# AHSA1-Like Domain Minibinder: Replacements Along a Strand and Its Neighbors

The target is an Activator of Hsp90 ATPase homologue 1/2-like C-terminal domain-containing protein from Pseudomonadota.

Target sequence: MSAQLADDELLITRDFDAPASLLFSLWSEVEHFSKWMGPEGFECPEAEIDFRIGGKYRGMIRSKDHGDSWFGGKYREIDPPNRLVFTWTWDTGPSGEVETLITITFRENDSGLTTMTFHQSPFINVERRNSHIGGWSSLFNKLAAYAAQQQVR

Starting binder sequence, 64 residues: MYRIRFDGREFLVPVPFGPPKSVEVILFRQRIGGDDVLVIVVNFPYDDDDDDDVVTVVLVVPLQ

Predicted complex (target, then binder):
Amino acid sequence: MSAQLADDELLITRDFDAPASLLFSLWSEVEHFSKWMGPEGFECPEAEIDFRIGGKYRGMIRSKDHGDSWFGGKYREIDPPNRLVFTWTWDTGPSGEVETLITITFRENDSGLTTMTFHQSPFINVERRNSHIGGWSSLFNKLAAYAAQQQVR
Amino acid sequence: MYRIRFDGREFLVPVPFGPPKSVEVILFRQRIGGDDVLVIVVNFPYDDDDDDDVVTVVLVVPLQ
Repeated sequence: MSAQLADDELLITRDFDAPASLLFSLWSEVEHFSKWMGPEGFECPEAEIDFRIGGKYRGMIRSKDHGDSWFGGKYREIDPPNRLVFTWTWDTGPSGEVETLITITFRENDSGLTTMTFHQSPFINVERRNSHIGGWSSLFNKLAAYAAQQQVR
Repeated sequence: MYRIRFDGREFLVPVPFGPPKSVEVILFRQRIGGDDVLVIVVNFPYDDDDDDDVVTVVLVVPLQ
């Protein structure tokens, strides 16, 4: 039985010209994570990662237009370099705290690209799901650029 | 042609120009006119030295 999407889920797949091990490290190592986290126009000046099953992470993204948004969660599965599962909650703001689960997989293909699959659920409503699609897609542009920088000779 | 496999189904999308630098596929459900559909957004980014151009193909698949 193939998995289905509910209306409170999002799924994004994206190819990167980088090895799976590099992409995984960009999510797992705080010195990398803080460099690319946040949509275009945001910075991530605060981040902490305890990278182990049951470990917590926390960060903050900042822009002039949207101010500061704190986020965090716990790691549920860690299978380098193929799979990472963690919770995601926004700690502050009027939207309330709705815990979601993020599942990321990486699969290297024969051409040397890596496909990252990013799944997140459940969102409180379609509008929140849709805003996160835009945010994550923008953020993955930064991830791609950062990954390319890490591979400069 | 770019191949998308989801929920036991396969979707073929024409690649609009030569090889893009990457492919992004976004899948979500949407309610349109009282019907649920699966929306598949395929972004083909192309690098023109100074600017990134993105060609977007959208598939709308009925879910019954």

All structures and binding outcomes described here were computed by structure prediction; none was measured.

## V23A + E24D

The first step made two neighboring replacements in the binder's third strand, V23->A and E24->D. The pair was predicted to bind worse, so the starting design remained the working design. V23 had paired backbone to backbone with target D15. E24 had formed a salt bridge with target R14, hydrogen-bonded to target S137 and rested against target I12. The variant gave no dependable model of these contacts. Aspartate keeps the negative charge but is shorter, which may have weakened the reach to R14; the alanine could equally have contributed.

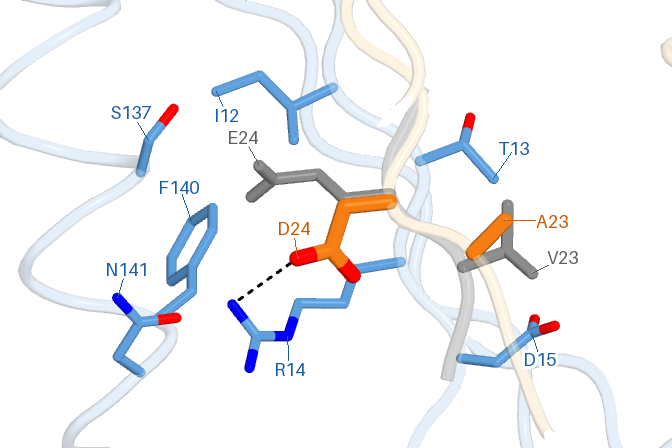
Replacements E24D and V23A, with the old side chains in gray, the new ones in orange and target residues including R14, D15 and S137 in blue. Dashes in these pictures mark polar contacts in a single prediction; the description keeps to bonds found in a majority of the models.

## L27I

Further along the same strand, L27->I was tried alone. Predicted binding was essentially unchanged, and the replacement was not carried forward. Both side chains lay against target L11, and both residues kept a backbone-to-backbone hydrogen bond with it. The likely reason is simple: one aliphatic side chain took the place of another of the same size. Elsewhere, binder D51 came near target E40, an unhelpful pairing of like charges, though without a visible penalty.

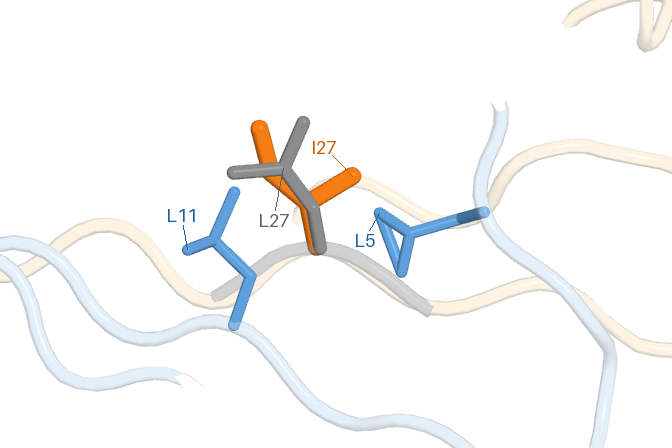
Replacement L27I beside target residues L5 and L11.

## D7A + V25I

This step combined D7->A, in a binder loop, with V25->I in strand 3. The calculation again separated the variant from the working design by next to nothing, and the latter stayed in place. D7 had touched target S2 and Q4; A7 kept only Q4. At position 25, the backbone hydrogen bond to target T13 survived. The joint result suggests that neither the loop aspartate's charge nor the exact aliphatic shape at 25 matters much, unless two opposing effects cancelled.

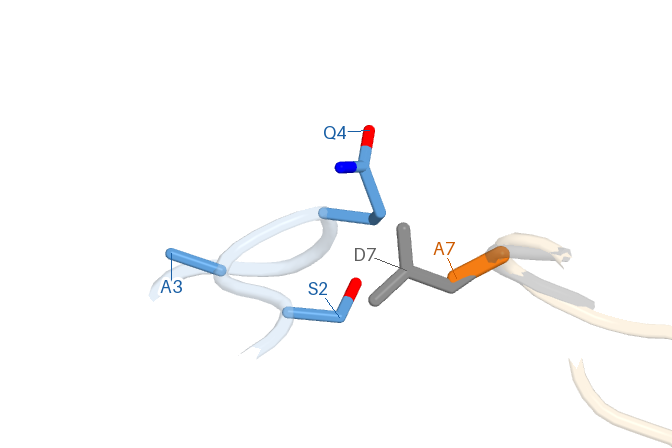
Replacement D7A near target residues S2, A3 and Q4.

## E24N + L27W

Two strand 3 positions changed together here: E24->N and L27->W. The variant ranked far worse in the prediction and was dropped. The working design's E24 contacts with I12, R14 and S137 of the target, and its L27 contacts with target L11, could not be reliably modelled in the variant. Asparagine is neutral, so it cannot form a salt bridge with R14, a probable part of the loss. Tryptophan is also much bulkier than leucine, and the pair does not show how much each contributed.

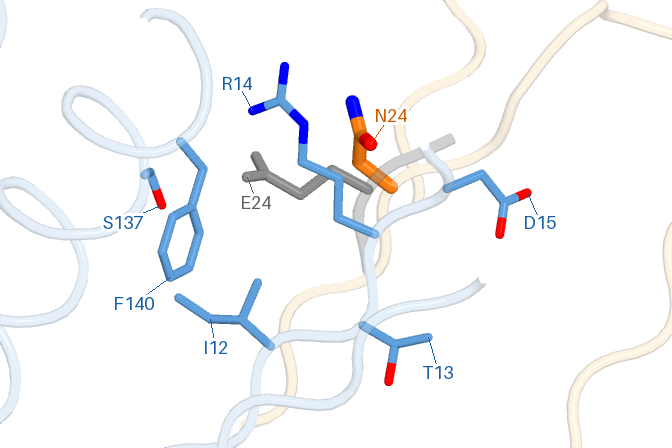
Replacement E24N, with target residues I12, T13, R14, D15, S137 and F140.

## P45F

In strand 4, P45->F was made by itself. It came out far ahead in the prediction and became the new working design. P45 had made no lasting contact with the target, whereas F45 rested against target R14. An aromatic ring can sit favorably against an arginine side chain, which probably accounts for at least some of the gain. Because nothing else changed, the predicted improvement belongs to this replacement.

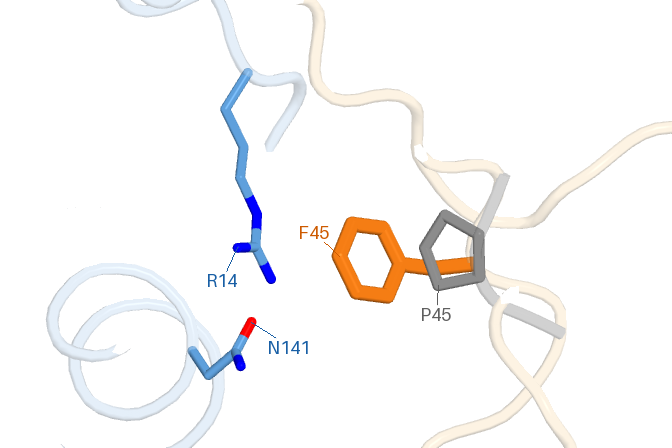
Replacement P45F near target residues R14 and N141.

## F6V + I26M

With F45 in place, this step joined F6->V in strand 1 to I26->M in strand 3. The pair was disfavored by the calculation, and the working design did not change. F6 had covered target L5 and L11, but V6 no longer held either. M26 still reached target I12 and I133, as isoleucine had, while the binder's D7 lost its touch on target S2. The smaller side chain at position 6 is the likelier cause, though methionine's part was not tested separately.

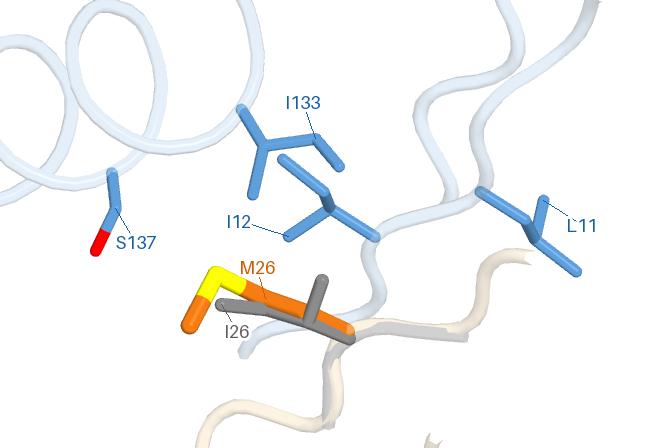
Replacement I26M among target residues L11, I12, I133 and S137.

## V15L + D53V

Both replacements in this step lay away from the interface: V15->L in a loop and D53->V in strand 5. Together they were predicted to bind better, and both were carried forward. None of the four side chains, old or new, made a lasting contact with the target. The contacts therefore do not explain the gain, nor can it be assigned to either replacement.

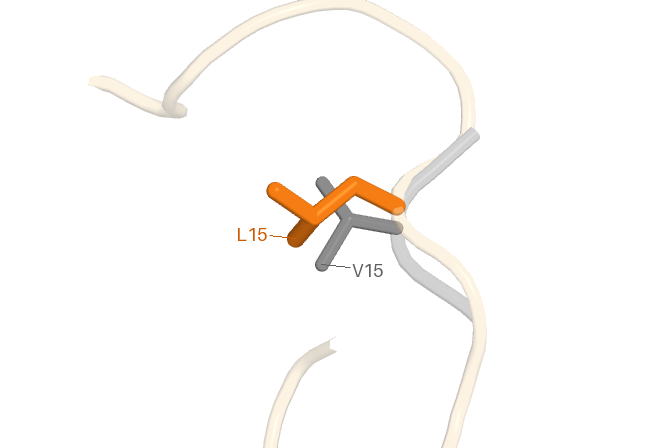
Replacement V15L, with no target residue close enough to be drawn.

## V25Q

Position 25 was revisited with V25->Q alone. Predicted binding was reduced, and valine stayed. The backbone hydrogen bond with target T13 was intact, but contacts weakened on either side: binder E24 no longer rested against target S137, nor L27 against target L11. Glutamine is polar where valine is greasy, and that may suit this position poorly, although the contacts do not show how it disturbed its neighbors.

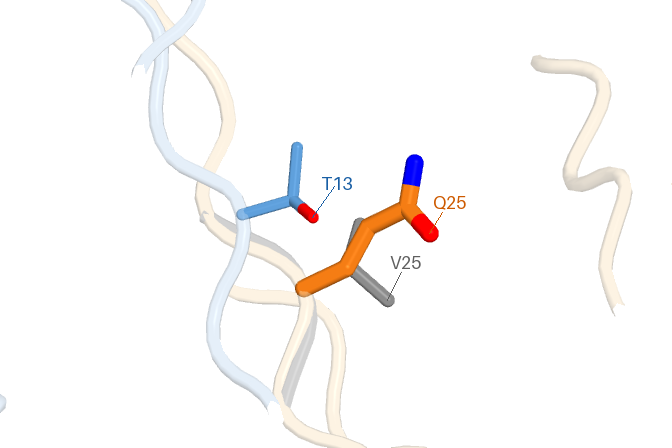
Replacement V25Q beside target residue T13.

## E24K + R29K

Two charged residues of strand 3 were replaced with lysine: E24->K and R29->K. The result fell far behind in the prediction, so neither was kept. E24 had been bound to target R14 by a salt bridge, and R29 had sat against target A6 and D7. No trustworthy arrangement emerged for either lysine. At position 24, a positive charge would face the positive R14, a plausible source of trouble. R29->K preserves its charge, and its own effect remains unknown.

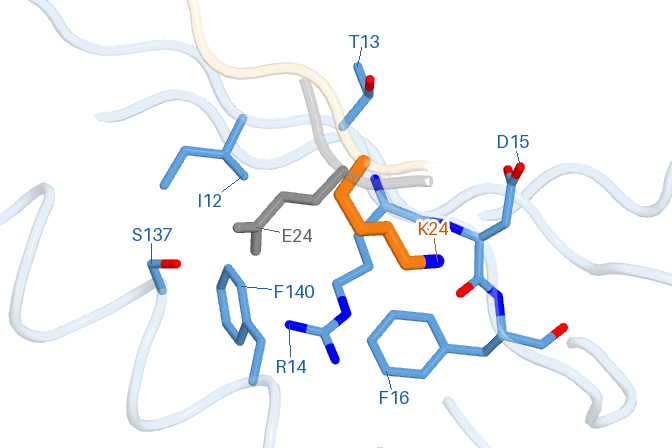
Replacement E24K, laid onto the earlier design's pose, near target residues R14, D15 and S137.

## E24R + L27Y

Here E24->R was paired with L27->Y. The variant was predicted to bind far worse, and the working design held. This time the model was clear. R24 still lay against target I12, R14 and S137, and its side chain hydrogen-bonded to the backbone of S137, but the salt bridge had become a clash of like charges with R14. Y27 retained both of leucine's contacts with target L11. The reversed charge is the natural suspect, with tyrosine's share unresolved.

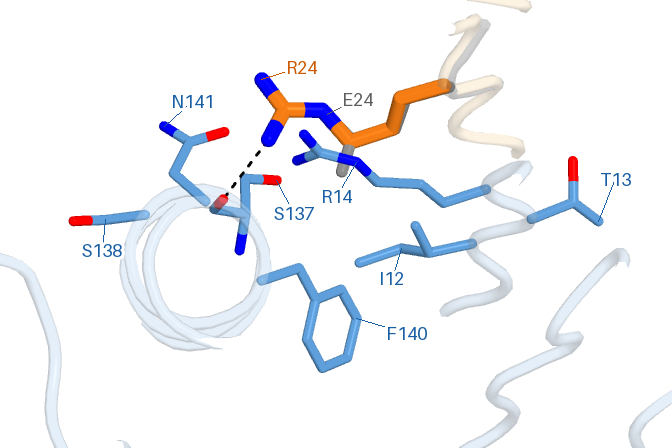
Replacement E24R among target residues including I12, R14 and S137.

## F28H

F28->H, also in strand 3, was tested alone. It ranked worse in the prediction and was not adopted. Both side chains rested against target R129 and I133, so the list of contacts was the same. Histidine is smaller and more polar than phenylalanine, and probably a poorer partner for the greasy I133.

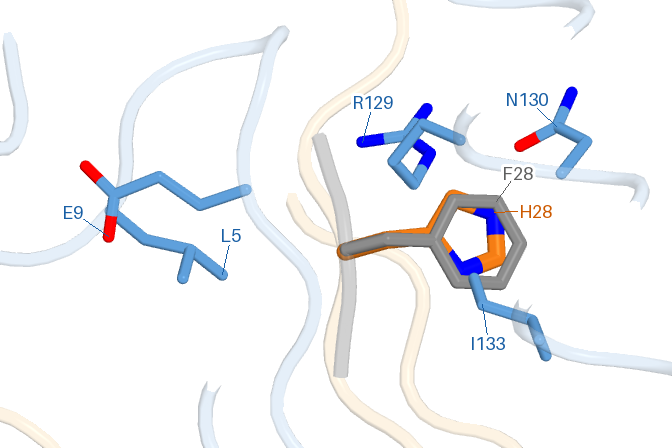
Replacement F28H near target residues including R129, N130 and I133.

## R5H + L27F

This step brought together R5->H in strand 1 and L27->F in strand 3. The combination was favored by the calculation, and both replacements entered the working design. Neither R5 nor H5 held a contact with the target. F27 kept leucine's backbone hydrogen bond and side-chain contact with target L11. A larger aromatic surface against L11 might have helped, but the two replacements were never separated, so H5 may share the credit.

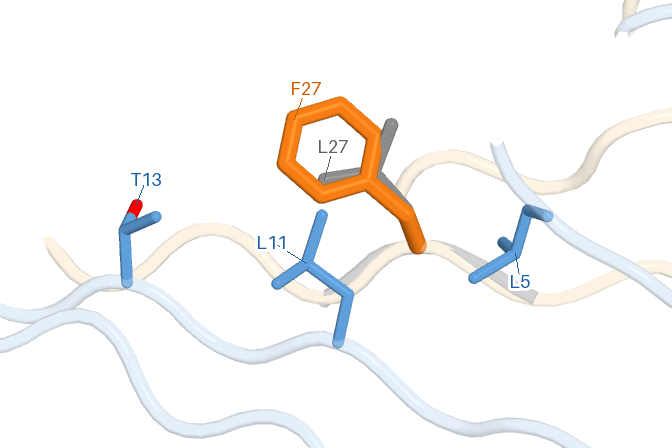
Replacement L27F beside target residues L5, L11 and T13.

## R29Q + L38E

R29->Q in strand 3 was joined by L38->E in strand 4. Predicted binding was reduced, and both were left out. Q29 stayed against target A6 and D7, kept its backbone hydrogen bond to target R129, and added one from its side chain to the backbone of D7. E38 made only slight contact with target Q4 and L5, while binder L63 gained a contact with Q4. More contacts did not mean a better result. Losing arginine's positive charge beside the acidic D7 may explain it, but E38 could also be responsible.

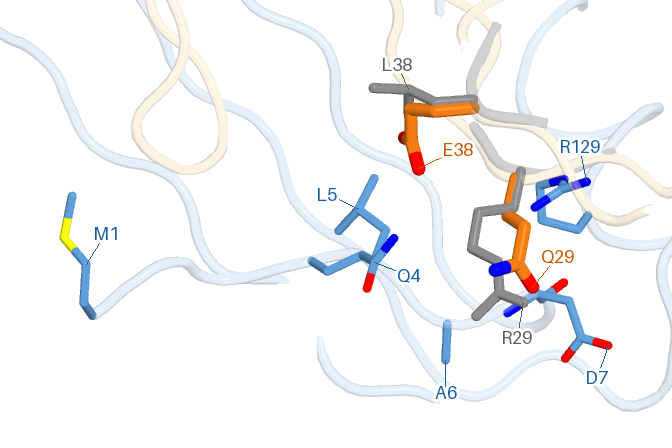
Replacements R29Q and L38E near target residues including Q4, L5, D7 and R129.

## E24L + F45V

Two positions that meet target R14 changed at once: E24->L and F45->V. The variant was far behind in the prediction, and the working design was retained. L24 still lay against target I12, R14 and S137, but without the salt bridge or the hydrogen bond to S137. V45 lost F45's contact with R14, and binder S22 came away from target D15. Leucine has no charge to offer R14, a likely contributor, though the two replacements cannot be told apart.

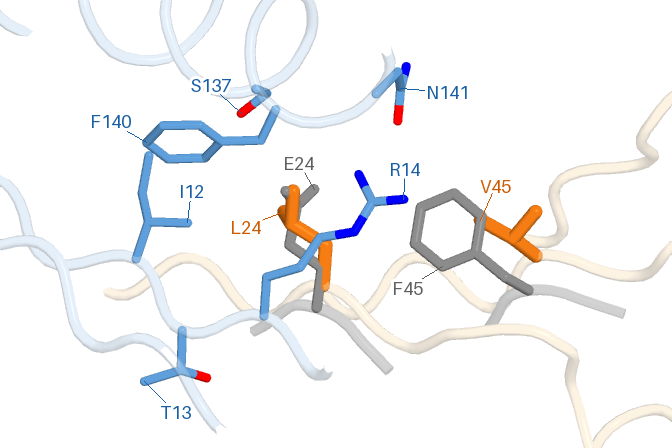
Replacements E24L and F45V around target residues including R14, S137 and N141.

## I26Y + Q64N

I26->Y in strand 3 was accompanied by Q64->N in a loop at the binder's end. The pair was predicted to bind far worse and was rejected. Y26 kept isoleucine's contacts with target I12 and I133 and even added a hydrogen bond to S137, while neither residue at 64 held the target. The contacts alone do not explain the drop; tyrosine's greater bulk is one possibility.

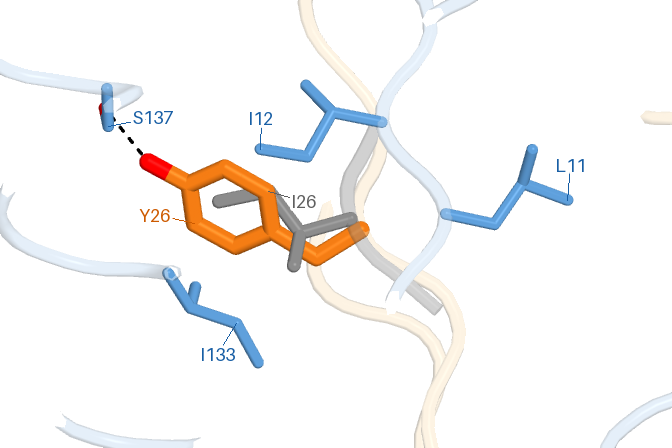
Replacement I26Y among target residues L11, I12, I133 and S137.

## D7S + S22R

The loop residue D7 became serine, D7->S, alongside S22->R at the start of strand 3. The outcome was worse in the prediction, and neither was kept. S7 made only faint contact with target S2 and Q4. R22 still lay against target D15, but also brought its positive charge close to target R14. That repulsion may have outweighed any attraction to D15, with the effect of serine left open.

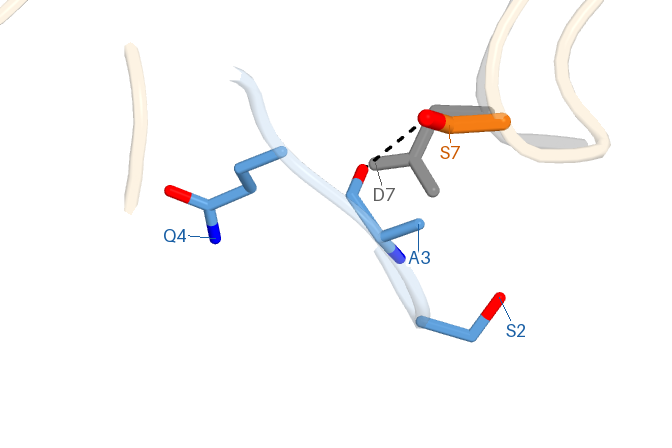
Replacement D7S near target residues S2, A3 and Q4.

## R29Y

R29->Y was made on its own. It was predicted to bind worse, so arginine remained. Y29 held target A6 and D7, gained L5, and preserved the backbone hydrogen bond to R129. As no contact was lost, the missing positive charge near D7 is the most reasonable explanation.

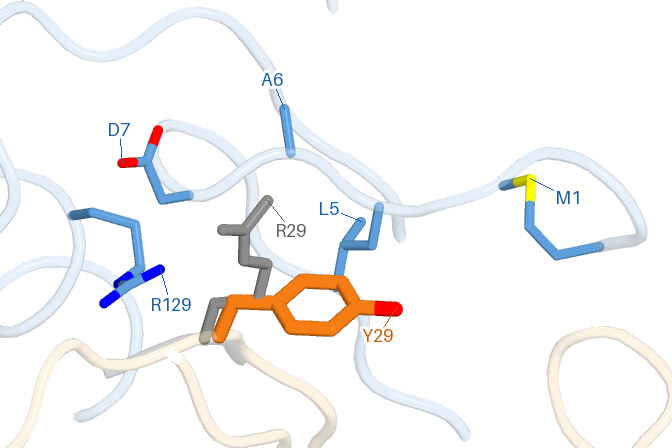
Replacement R29Y beside target residues including L5, A6, D7 and R129.

## K21Q + E24K

This step coupled K21->Q with E24->K, both in strand 3. The calculation placed it far behind, and the working design stood. K21 had only grazed target L113, whereas E24 held its salt bridge with R14 and its contacts with I12 and S137. Neither new residue could be placed with confidence. Lysine's positive charge opposite R14 again offers a likely reason, though K21->Q was not tested alone.

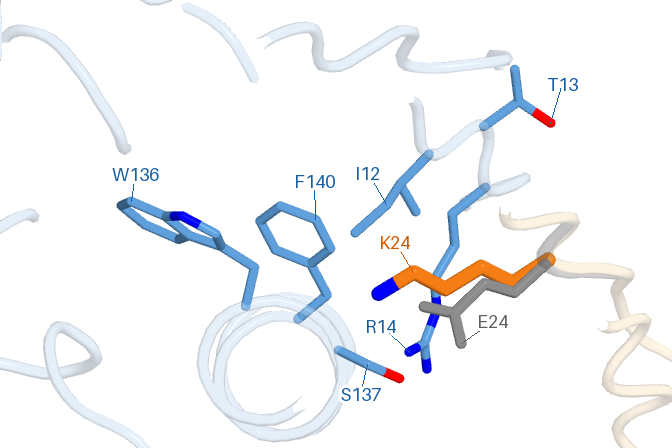
Replacement E24K, laid onto the earlier design's pose, near target residues including R14, W136 and S137.

## The final design

The best design was the one reached with R5->H + L27->F, which also carries P45->F, V15->L and D53->V. It is predicted to bind far better than the start.

Final binder sequence: MYRIHFDGREFLVPLPFGPPKSVEVIFFRQRIGGDDVLVIVVNFFYDDDDDDVVVTVVLVVPLQ

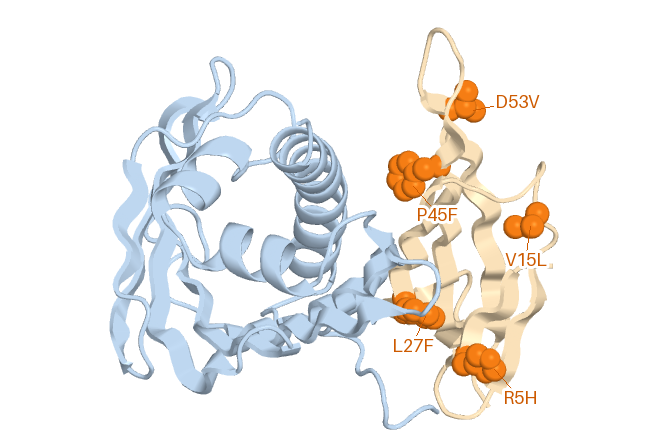
The whole final complex, with the target in pale blue, the binder in pale orange and the side chains that differ from the start as orange spheres.

## What this target wants from a binder

The predictions favor a binder whose third strand pairs with the target's strand from L11 to D15, through the backbones of binder residues 23, 25 and 27. Around that pairing, side chains at a few positions matter most.

Position 24 calls for glutamate, opposite target R14 and S137. Every other residue tried there ranked worse, always with a second replacement present; neutral and positive side chains are best avoided. Position 45 favors phenylalanine against R14, the clearest single gain. Position 29 favors arginine near target D7, since tyrosine alone ranked worse and the other swaps, though paired, did no better.

Greasy side chains suit the rest of the strand. Phenylalanine is favored over histidine at 28, and valine over glutamine at 25. Position 27 accepts leucine or isoleucine, and phenylalanine was part of an improved pair. Isoleucine at 26 and phenylalanine at 6 look worth keeping, though their replacements were tested only in combination. The loop position 7 seems more forgiving.

The broader lesson is that keeping a contact is not enough: several variants touched the same target residues and still ranked worse. Matching charge and polarity appears to matter as much as touching.